The target was a bacterial plasmid stabilization system protein.

Target sequence: MNLEKNWELKIDPGVYKDLSKIPKNYATKIWDAISYFSNSPYSGDIEKIKGEVNLWRRRVGVYRIFYEIYPKVNFIHILWIERRSSKTY

Starting nanobody (VHH), numbered sequentially along the chain: EVQLVESGGGLVQAGGSLRLFCAASGFTFGDYHDSWLRQAPGKRREWVALIFVDGTTAYADSVKDRFTISRDNAKNTVSLQMNSLKPEDTAIYFCARTRKPSRRSYGSPDMYWGQGTQVTVSS

In silico complex, binder last:
């Protein structure tokens, strides 16, 4: 893990809008996950998105955090939060 | 037709400075990150500097405090000011533009490259 790196965390303004639409207990869990990204963006239930340059997602319950990782510049950019379709599952 | 054209490369002595320019044309409306990457002989292409949609910048540790990325949206140009150059900065420098991923557009990679400009730093 990149324990020796200090990751800079940037949060897209749209993330705050997404969080405002999410029930408070889930929004808190998502925010806790985001807060840990500066320690390690590679922990948790994560997947790199096929066909993208640097895009990843992390699952937090029924929600997914989408973000970019730029290891060479020690930078993480949180982009949006998305809920899985819940009606058929 | 989208196009990125780099210029400003050349031969410079160690300790010197160069300013690279990248002219962008033909891009569709949208949000883009702009970056400079470089490829030294026998090495993989690596990110050097990045400027996000909102103007936030990020740099590789090896160039931090020596290189400055900037963007002029009115002129559709991206530049890289390189100061205190070292022989290890010798590389082909590429301008790149990547569409910022969104929930509507992800899964369709949208990264564009210029042809590169050679920078050679002599000792």
């Amino acid at each position: 893990m990149n324990l020796e790196k200090n990751w800079e965390l940037k949060i897209d303004p749209g993330v705050y809008k997404d969080l405002s639409k999410i029930p408070k207990n889930y929004a808190t869990k998502i925010w806790d996950a985001i807060s840990y990204f500066s320690n390690s963006p590679y922990s948790g239930d994560i997947e790199k998105i096929k066909g993208e340059v640097n895009l990843w997602r992390r699952r937090v319950g029924v929600y997914r955090i989408f973000y970019e990782i730029y290891p060479k510049v020690n930078f993480i950019h949180i982009l949006w939060i998305e809920r899985r379709s819940s009606k058929t599952y | 037709e989208v196009q990125l054209v780099e210029s400003g490369g050349g031969l410079v002595q160690a300790g010197g400075s160069l300013r690279l320019f990248c002219a962008a044309s033909g891009f569709t409306f949208g949000d883009y990150h702009d970056s400079w990457l470089r490829q030294a002989p026998g090495k993989r292409r690596e990110w050097v500097a990045l400027i996000f949609v909102d103007g936030t910048t990020a740099y590789a540790d090896s160039v931090k405090d020596r290189f400055t990325i900037s963007r002029d949206n009115a002129k559709n140009t991206v530049s890289l000011q390189m100061n205190s150059l070292k022989p290890e900065d010798t590389a082909i420098y590429f301008c790149a533009r990547t569409r910022k991923p969104s929930r509507r557009s992800y899964g369709s990679p949208d990264m564009y490259w210029g042809q590169g400009t050679q920078v050679t730093v002599s000792s």

All structures and binding effects described here were predicted by a model, and none was measured in an experiment.

The first candidate carried P101->R in CDR3 of the binder, where proline lay against target residues L55, E68, L79 and W80. The mutation was predicted to be tolerated, with no advantage, so the starting design remained the baseline. Arginine formed salt bridges with the target's E52 and E68 and hydrogen bonds with N54 and the V53 backbone. Losses elsewhere, including the hydrogen bond from binder H33 to target E68, may have offset these gains.

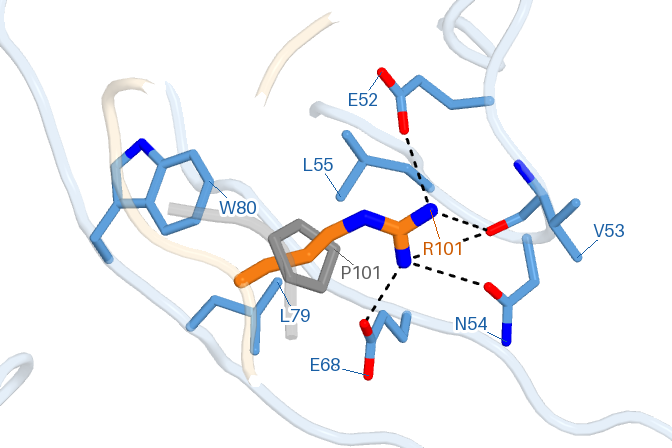
P101->R, with the old side chain in gray, the new one in orange, and target residues E52, V53, N54, L55, E68, L79 and W80 in blue. Dashes in these pictures mark polar contacts in a single prediction; only those that persist from model to model count as bonds in the text.

K100->Y replaced a CDR3 lysine that paired with target D12 and rested against L79. This candidate was less likely to bind, by the model, and was set aside. Tyrosine met the target's H77 in place of both former partners, apparently a poor exchange for the flexible, charged lysine.

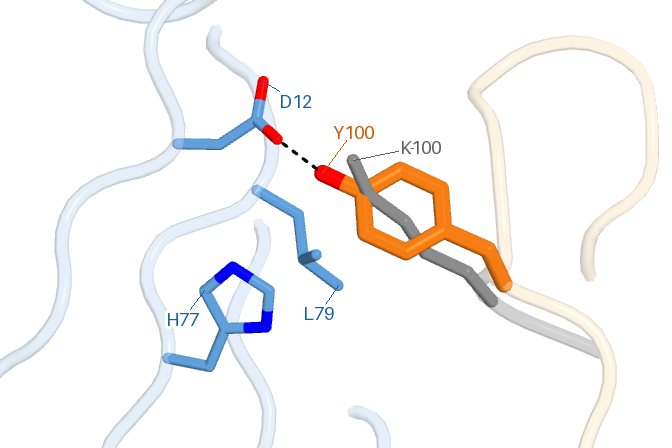
K100->Y with target residues D12, H77 and L79.

In CDR2, D54->F changed an aspartate that formed a salt bridge with target K10. The mutation was predicted to diminish binding and was not kept. The ring lay against the target's K10, F75 and H77, but binder F52 lost H77 and binder T56 lost K10. Phenylalanine thus removed a charge pair and probably crowded its neighbours as well.

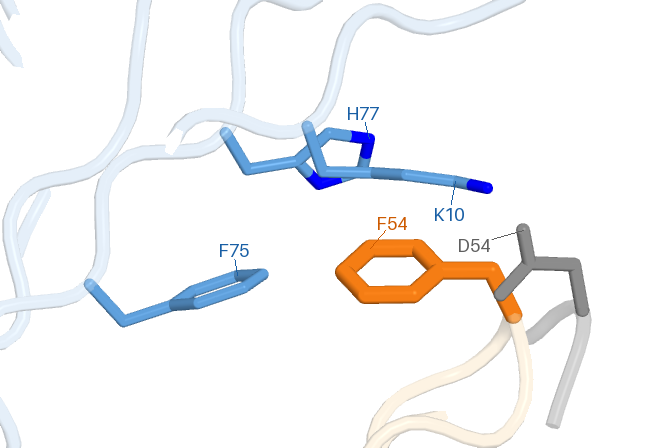
D54->F beside target residues K10, F75 and H77.

A58->I enlarged a CDR2 alanine that sat against target V73 and F75. The model predicted damage to binding, and alanine stayed. No reliable bound structure emerged, so the idea that a branched side chain was too bulky here remained an inference.

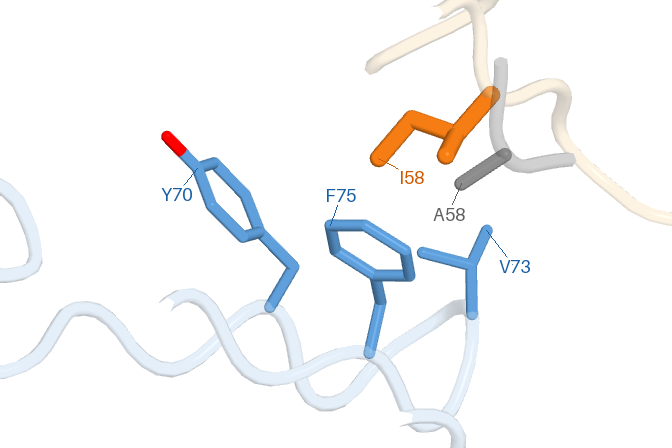
A58->I with target residues Y70, V73 and F75.

The next candidate carried R103->F in CDR3. The arginine paired with target D18, lay along W80 and hydrogen-bonded to the I81 backbone. Predicted binding diminished, and the mutation was dropped. The model could not place this binder with confidence, but phenylalanine offers neither a charge nor a side-chain hydrogen bond donor, which plausibly explained the loss.

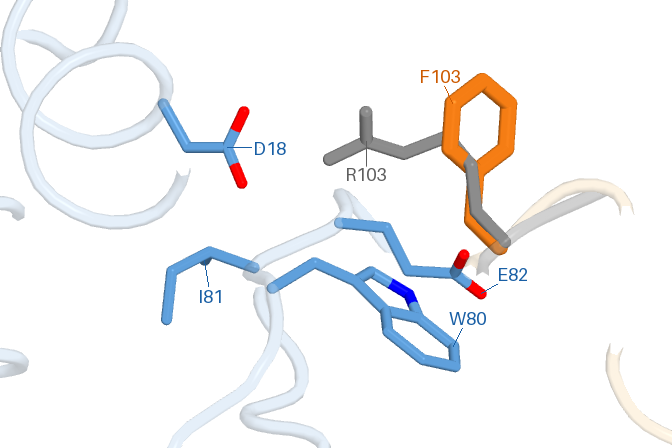
R103->F with target residues D18, W80, I81 and E82.

F52->W in CDR2 was combined with S105->L in CDR3. The phenylalanine contacted target Y70, F75 and H77, whereas the serine only grazed target E52. The pair was predicted to be damaging, and neither mutation was retained. The bound arrangement was uncertain. Tryptophan may have been too large for its site, although its effect could not be separated from that of the leucine.

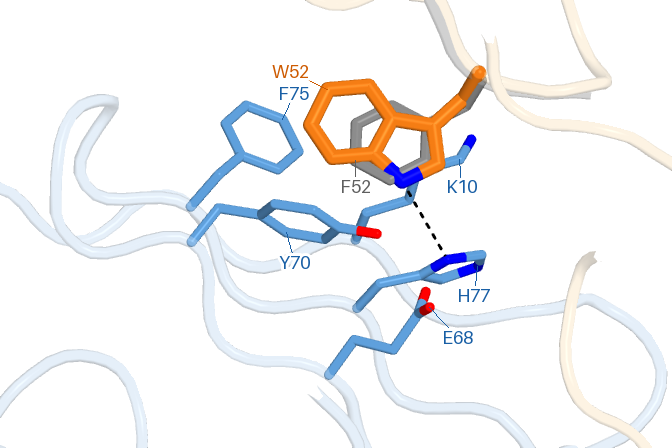
F52->W with target residues K10, E68, Y70, F75 and H77.

F52->L altered the same CDR2 phenylalanine, facing target Y70, F75 and H77, on its own. It was predicted to boost binding and became the baseline. Leucine kept the contacts with F75 and H77 but gave up Y70, while binder L50 gained target F75 and binder K100 lost target L79. A smaller, aliphatic side chain may have let CDR2 settle more comfortably onto these aromatic strand residues.

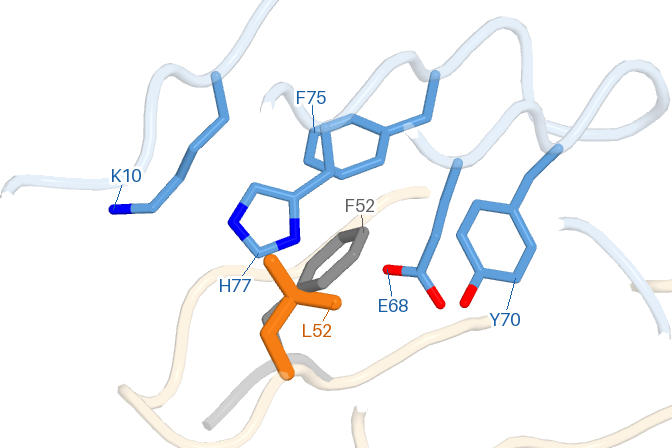
F52->L with target residues K10, E68, Y70, F75 and H77.

Y59->I in CDR2 and K100->T in CDR3 were then introduced together. The tyrosine scarcely reached target V73, and the lysine still paired with target D12. By the model, this candidate was about as likely to bind as the baseline, which stood. Isoleucine remained peripheral, and threonine lost the salt bridge and only brushed target L79. Unless the mutations compensated for each other, that bridge was dispensable, suggesting that the earlier tyrosine at position 100 had suffered partly from its bulk or shape.

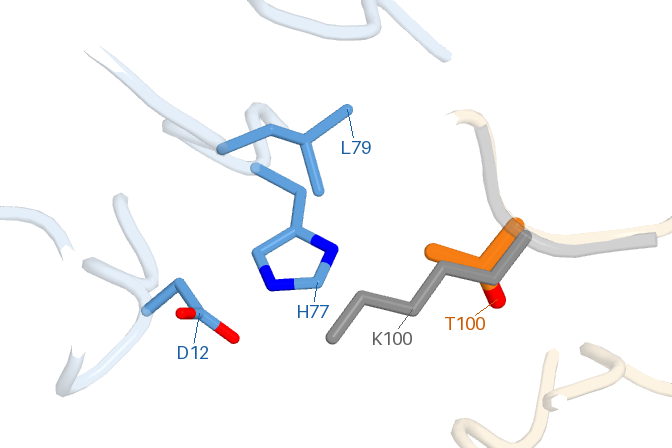
K100->T with target residues D12, H77 and L79.

Another pair, A58->Q and K100->R, changed the CDR2 alanine on target V73 and F75 and the CDR3 lysine opposite target D12. The candidate was far less likely to bind, by the model, and was discarded. Glutamine kept the alanine's contacts and added a hydrogen bond to target E8, arginine preserved the salt bridge, and binder T56 lost target F75. These modest changes did not explain so large a decline. Crowding at position 58 would agree with the isoleucine result, but neither mutation was tested alone.

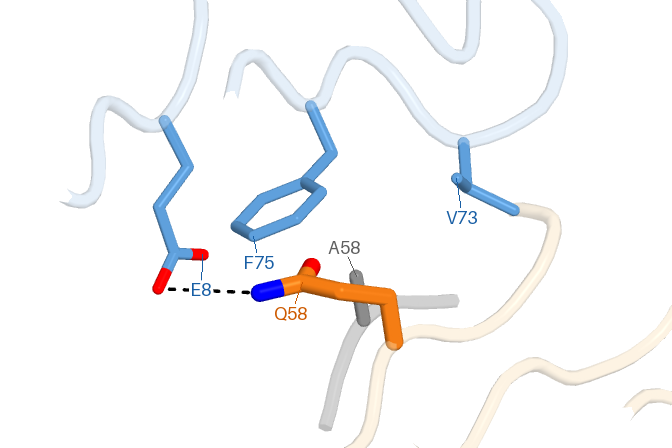
A58->Q with target residues E8, V73 and F75.

P109->T replaced a CDR3 proline that rested on G51 and E52 in a target loop. The mutation was predicted to be advantageous and joined F52->L in the baseline. Threonine hydrogen-bonded to target E52 through both side chain and backbone, and its backbone also bonded to that of G51. The backbone of neighbouring binder S108 gained bonds to the same target residues. Removing proline frees a backbone NH and relaxes the chain, which probably helped the two loops to pair.

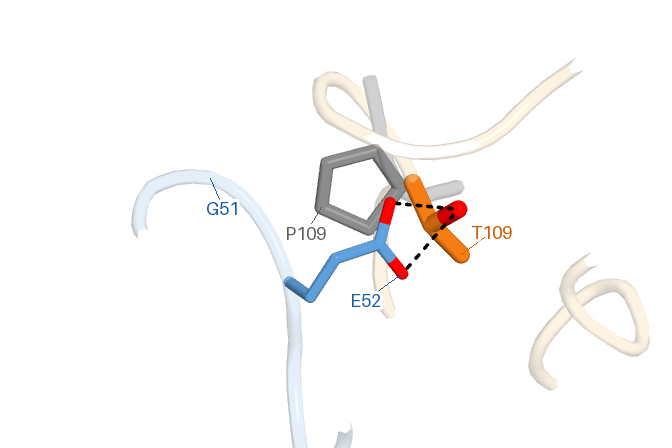
P109->T beside target residues G51 and E52.

Nearby in CDR3, G107->L added a side chain to a glycine whose backbone hydrogen-bonded to target E52. Binding was predicted to diminish, so glycine was retained. The bond to E52 survived, but binder S108 and T109 both lost their backbone pairing with target G51. The small size or conformational freedom of glycine seemed to support that pairing.

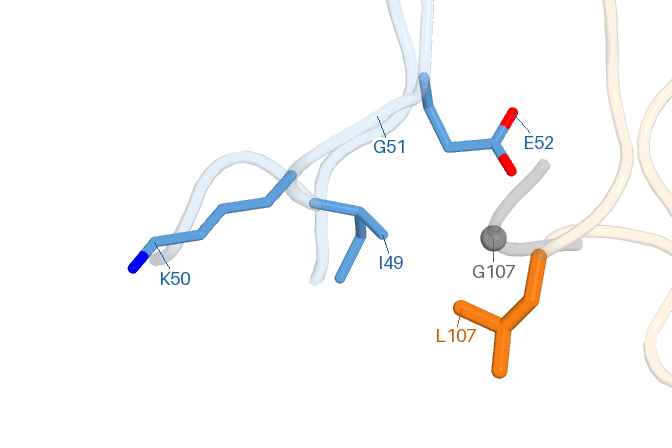
G107->L with target residues I49, K50, G51 and E52.

P101->Y placed an aromatic residue where the CDR3 proline met target L55, E68, L79 and W80. The model rated this candidate less likely to bind, and the baseline was unchanged. Tyrosine kept those contacts and added hydrogen bonds to the target's E52 and the backbones of V53 and N54. However, binder H33 lost its bond to target E68, and binder S108 and T109 lost theirs to target G51. The new contacts may have come at the expense of the loop pairing.

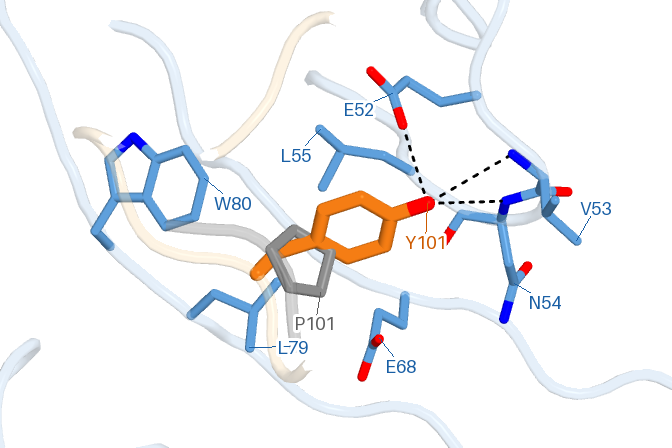
P101->Y with target residues E52, V53, N54, L55, E68, L79 and W80.

The following candidate combined L50->P in CDR2 with T98->R in CDR3. The leucine lay against target Y70 and F75, while the threonine made only glancing contact with target V53. Together they were predicted to boost binding, and both were carried forward. Proline contacted target Y70 and V73, although binder A58 lost V73. Arginine extended along the target's V53, hydrogen-bonded to N54 and Y70, and formed a salt bridge with E68. This polar network was a plausible source of the gain, but no candidate separated it from the contribution of the proline.

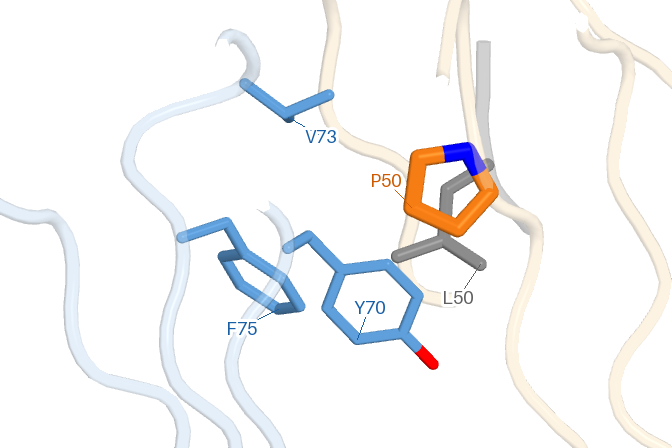
L50->P with target residues Y70, V73 and F75.

S102->T added a methyl group to a CDR3 serine at the fringe of target W80. Predicted binding was essentially unchanged, and the mutation was not adopted. Threonine was just as marginal to W80, presumably leaving the extra group little to engage.

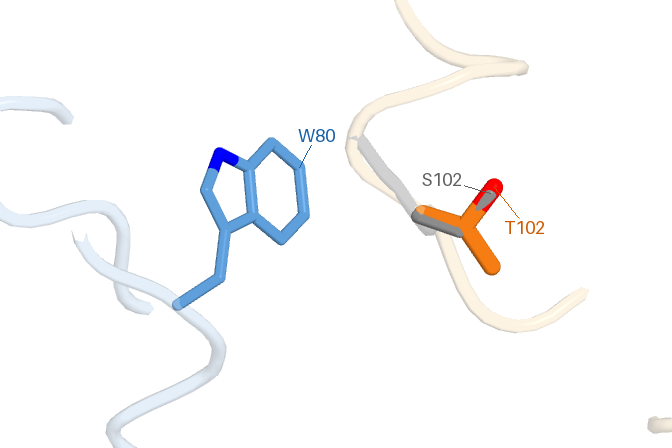
S102->T beside target residue W80.

P101->Y was tried again, now alongside binder P50 and R98, with the CDR3 proline still against target L55, E68, L79 and W80. Here it was predicted to be tolerated, though it did not displace the baseline. Tyrosine kept the proline's partners, reached target E52 and hydrogen-bonded to N54, while binder R98 lost V53 and N54. Binder S108 again lost its bond to target G51, but T109 kept its own, which may explain why the same mutation fared differently in this setting.

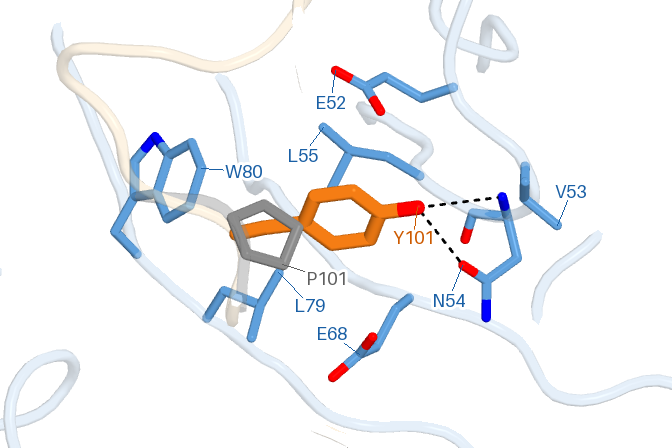
P101->Y among target residues E52, V53, N54, L55, E68, L79 and W80.

In CDR1, H33->N replaced a histidine that hydrogen-bonded to target E68. The candidate was about as likely to bind as before, by the model, and histidine stayed. Asparagine hardly reached target E68 or Y70, and binder S108 lost its backbone bond to target G51. Neither lost bond appeared essential, perhaps because binder R98 and T109 still held the same partners.

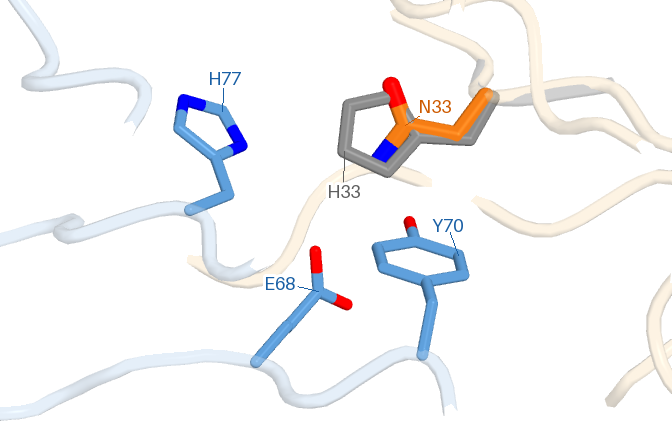
H33->N with target residues E68, Y70 and H77.

L52->Y put a ring back at the CDR2 position where leucine contacted target F75 and H77. It was predicted to be severely damaging and was rejected. Tyrosine touched target Y70 as well, but binder P50 lost target V73 and binder R98 lost its hydrogen bond to target N54. Together with the advantage of leucine over phenylalanine, this suggested that an aromatic side chain here disturbed the fit of the surrounding interface.

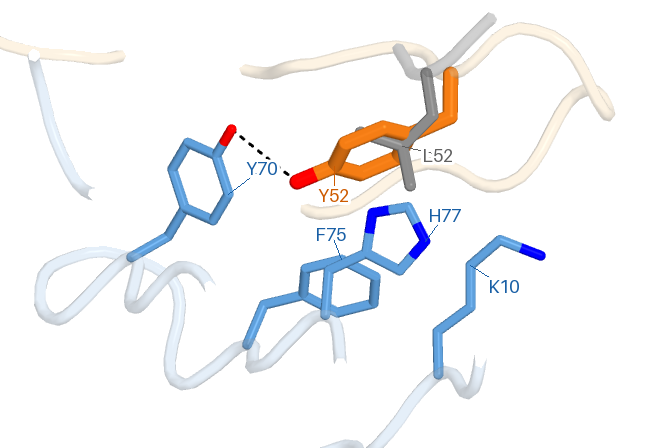
L52->Y with target residues K10, Y70, F75 and H77.

H33->K substituted a positively charged residue for the CDR1 histidine bonded to target E68. The mutation was predicted to be neutral, leaving the baseline as it was. Lysine formed a salt bridge with E68 and hydrogen bonds with the target's Y70 and H77. These may have added little because binder R98 already supplied a positive charge to E68.

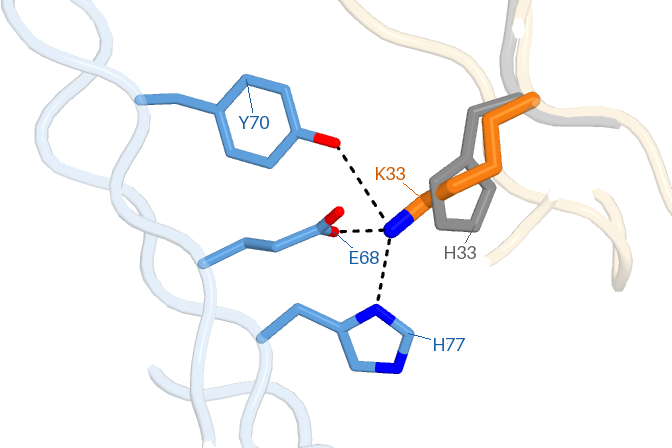
H33->K with target residues E68, Y70 and H77.

The best design overall carried L50->P, F52->L, T98->R and P109->T. By the model, it was far more likely to bind than the starting nanobody, and its interface was predicted with confidence.

Final sequence: EVQLVESGGGLVQAGGSLRLFCAASGFTFGDYHDSWLRQAPGKRREWVAPILVDGTTAYADSVKDRFTISRDNAKNTVSLQMNSLKPEDTAIYFCARRRKPSRRSYGSTDMYWGQGTQVTVSS

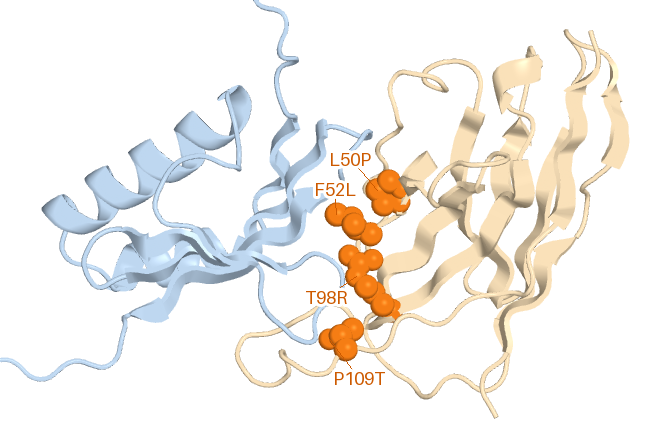
The whole final complex, with the target in pale blue, the binder in pale orange and the side chains that differ from the start as orange spheres.

Against the target's Y70, V73, F75 and H77, the predictions favored compact nonpolar side chains in CDR2: leucine at binder position 52, alanine at 58 and proline at 50, beside framework W47. The proline was assessed only together with arginine at 98, which reached target E68, N54 and Y70. Along the target's G51 and E52, they favored a CDR3 backbone free to form hydrogen bonds, with glycine at 107 and threonine at 109. Binder P101 and Y106 covered the hydrophobic surface around target L55 and W80, although Y106 was never varied.

The predictions also favored keeping binder D54 opposite target K10 and binder R103 opposite target D18, whereas positions 33 and 102 accepted the substitutions tried without benefit. They disfavored aromatic residues at binder positions 52, 54, 100 and 103, and added bulk at 58 and 107. Larger residues at 101 brought no predicted gain, apparently because their new contacts displaced existing ones.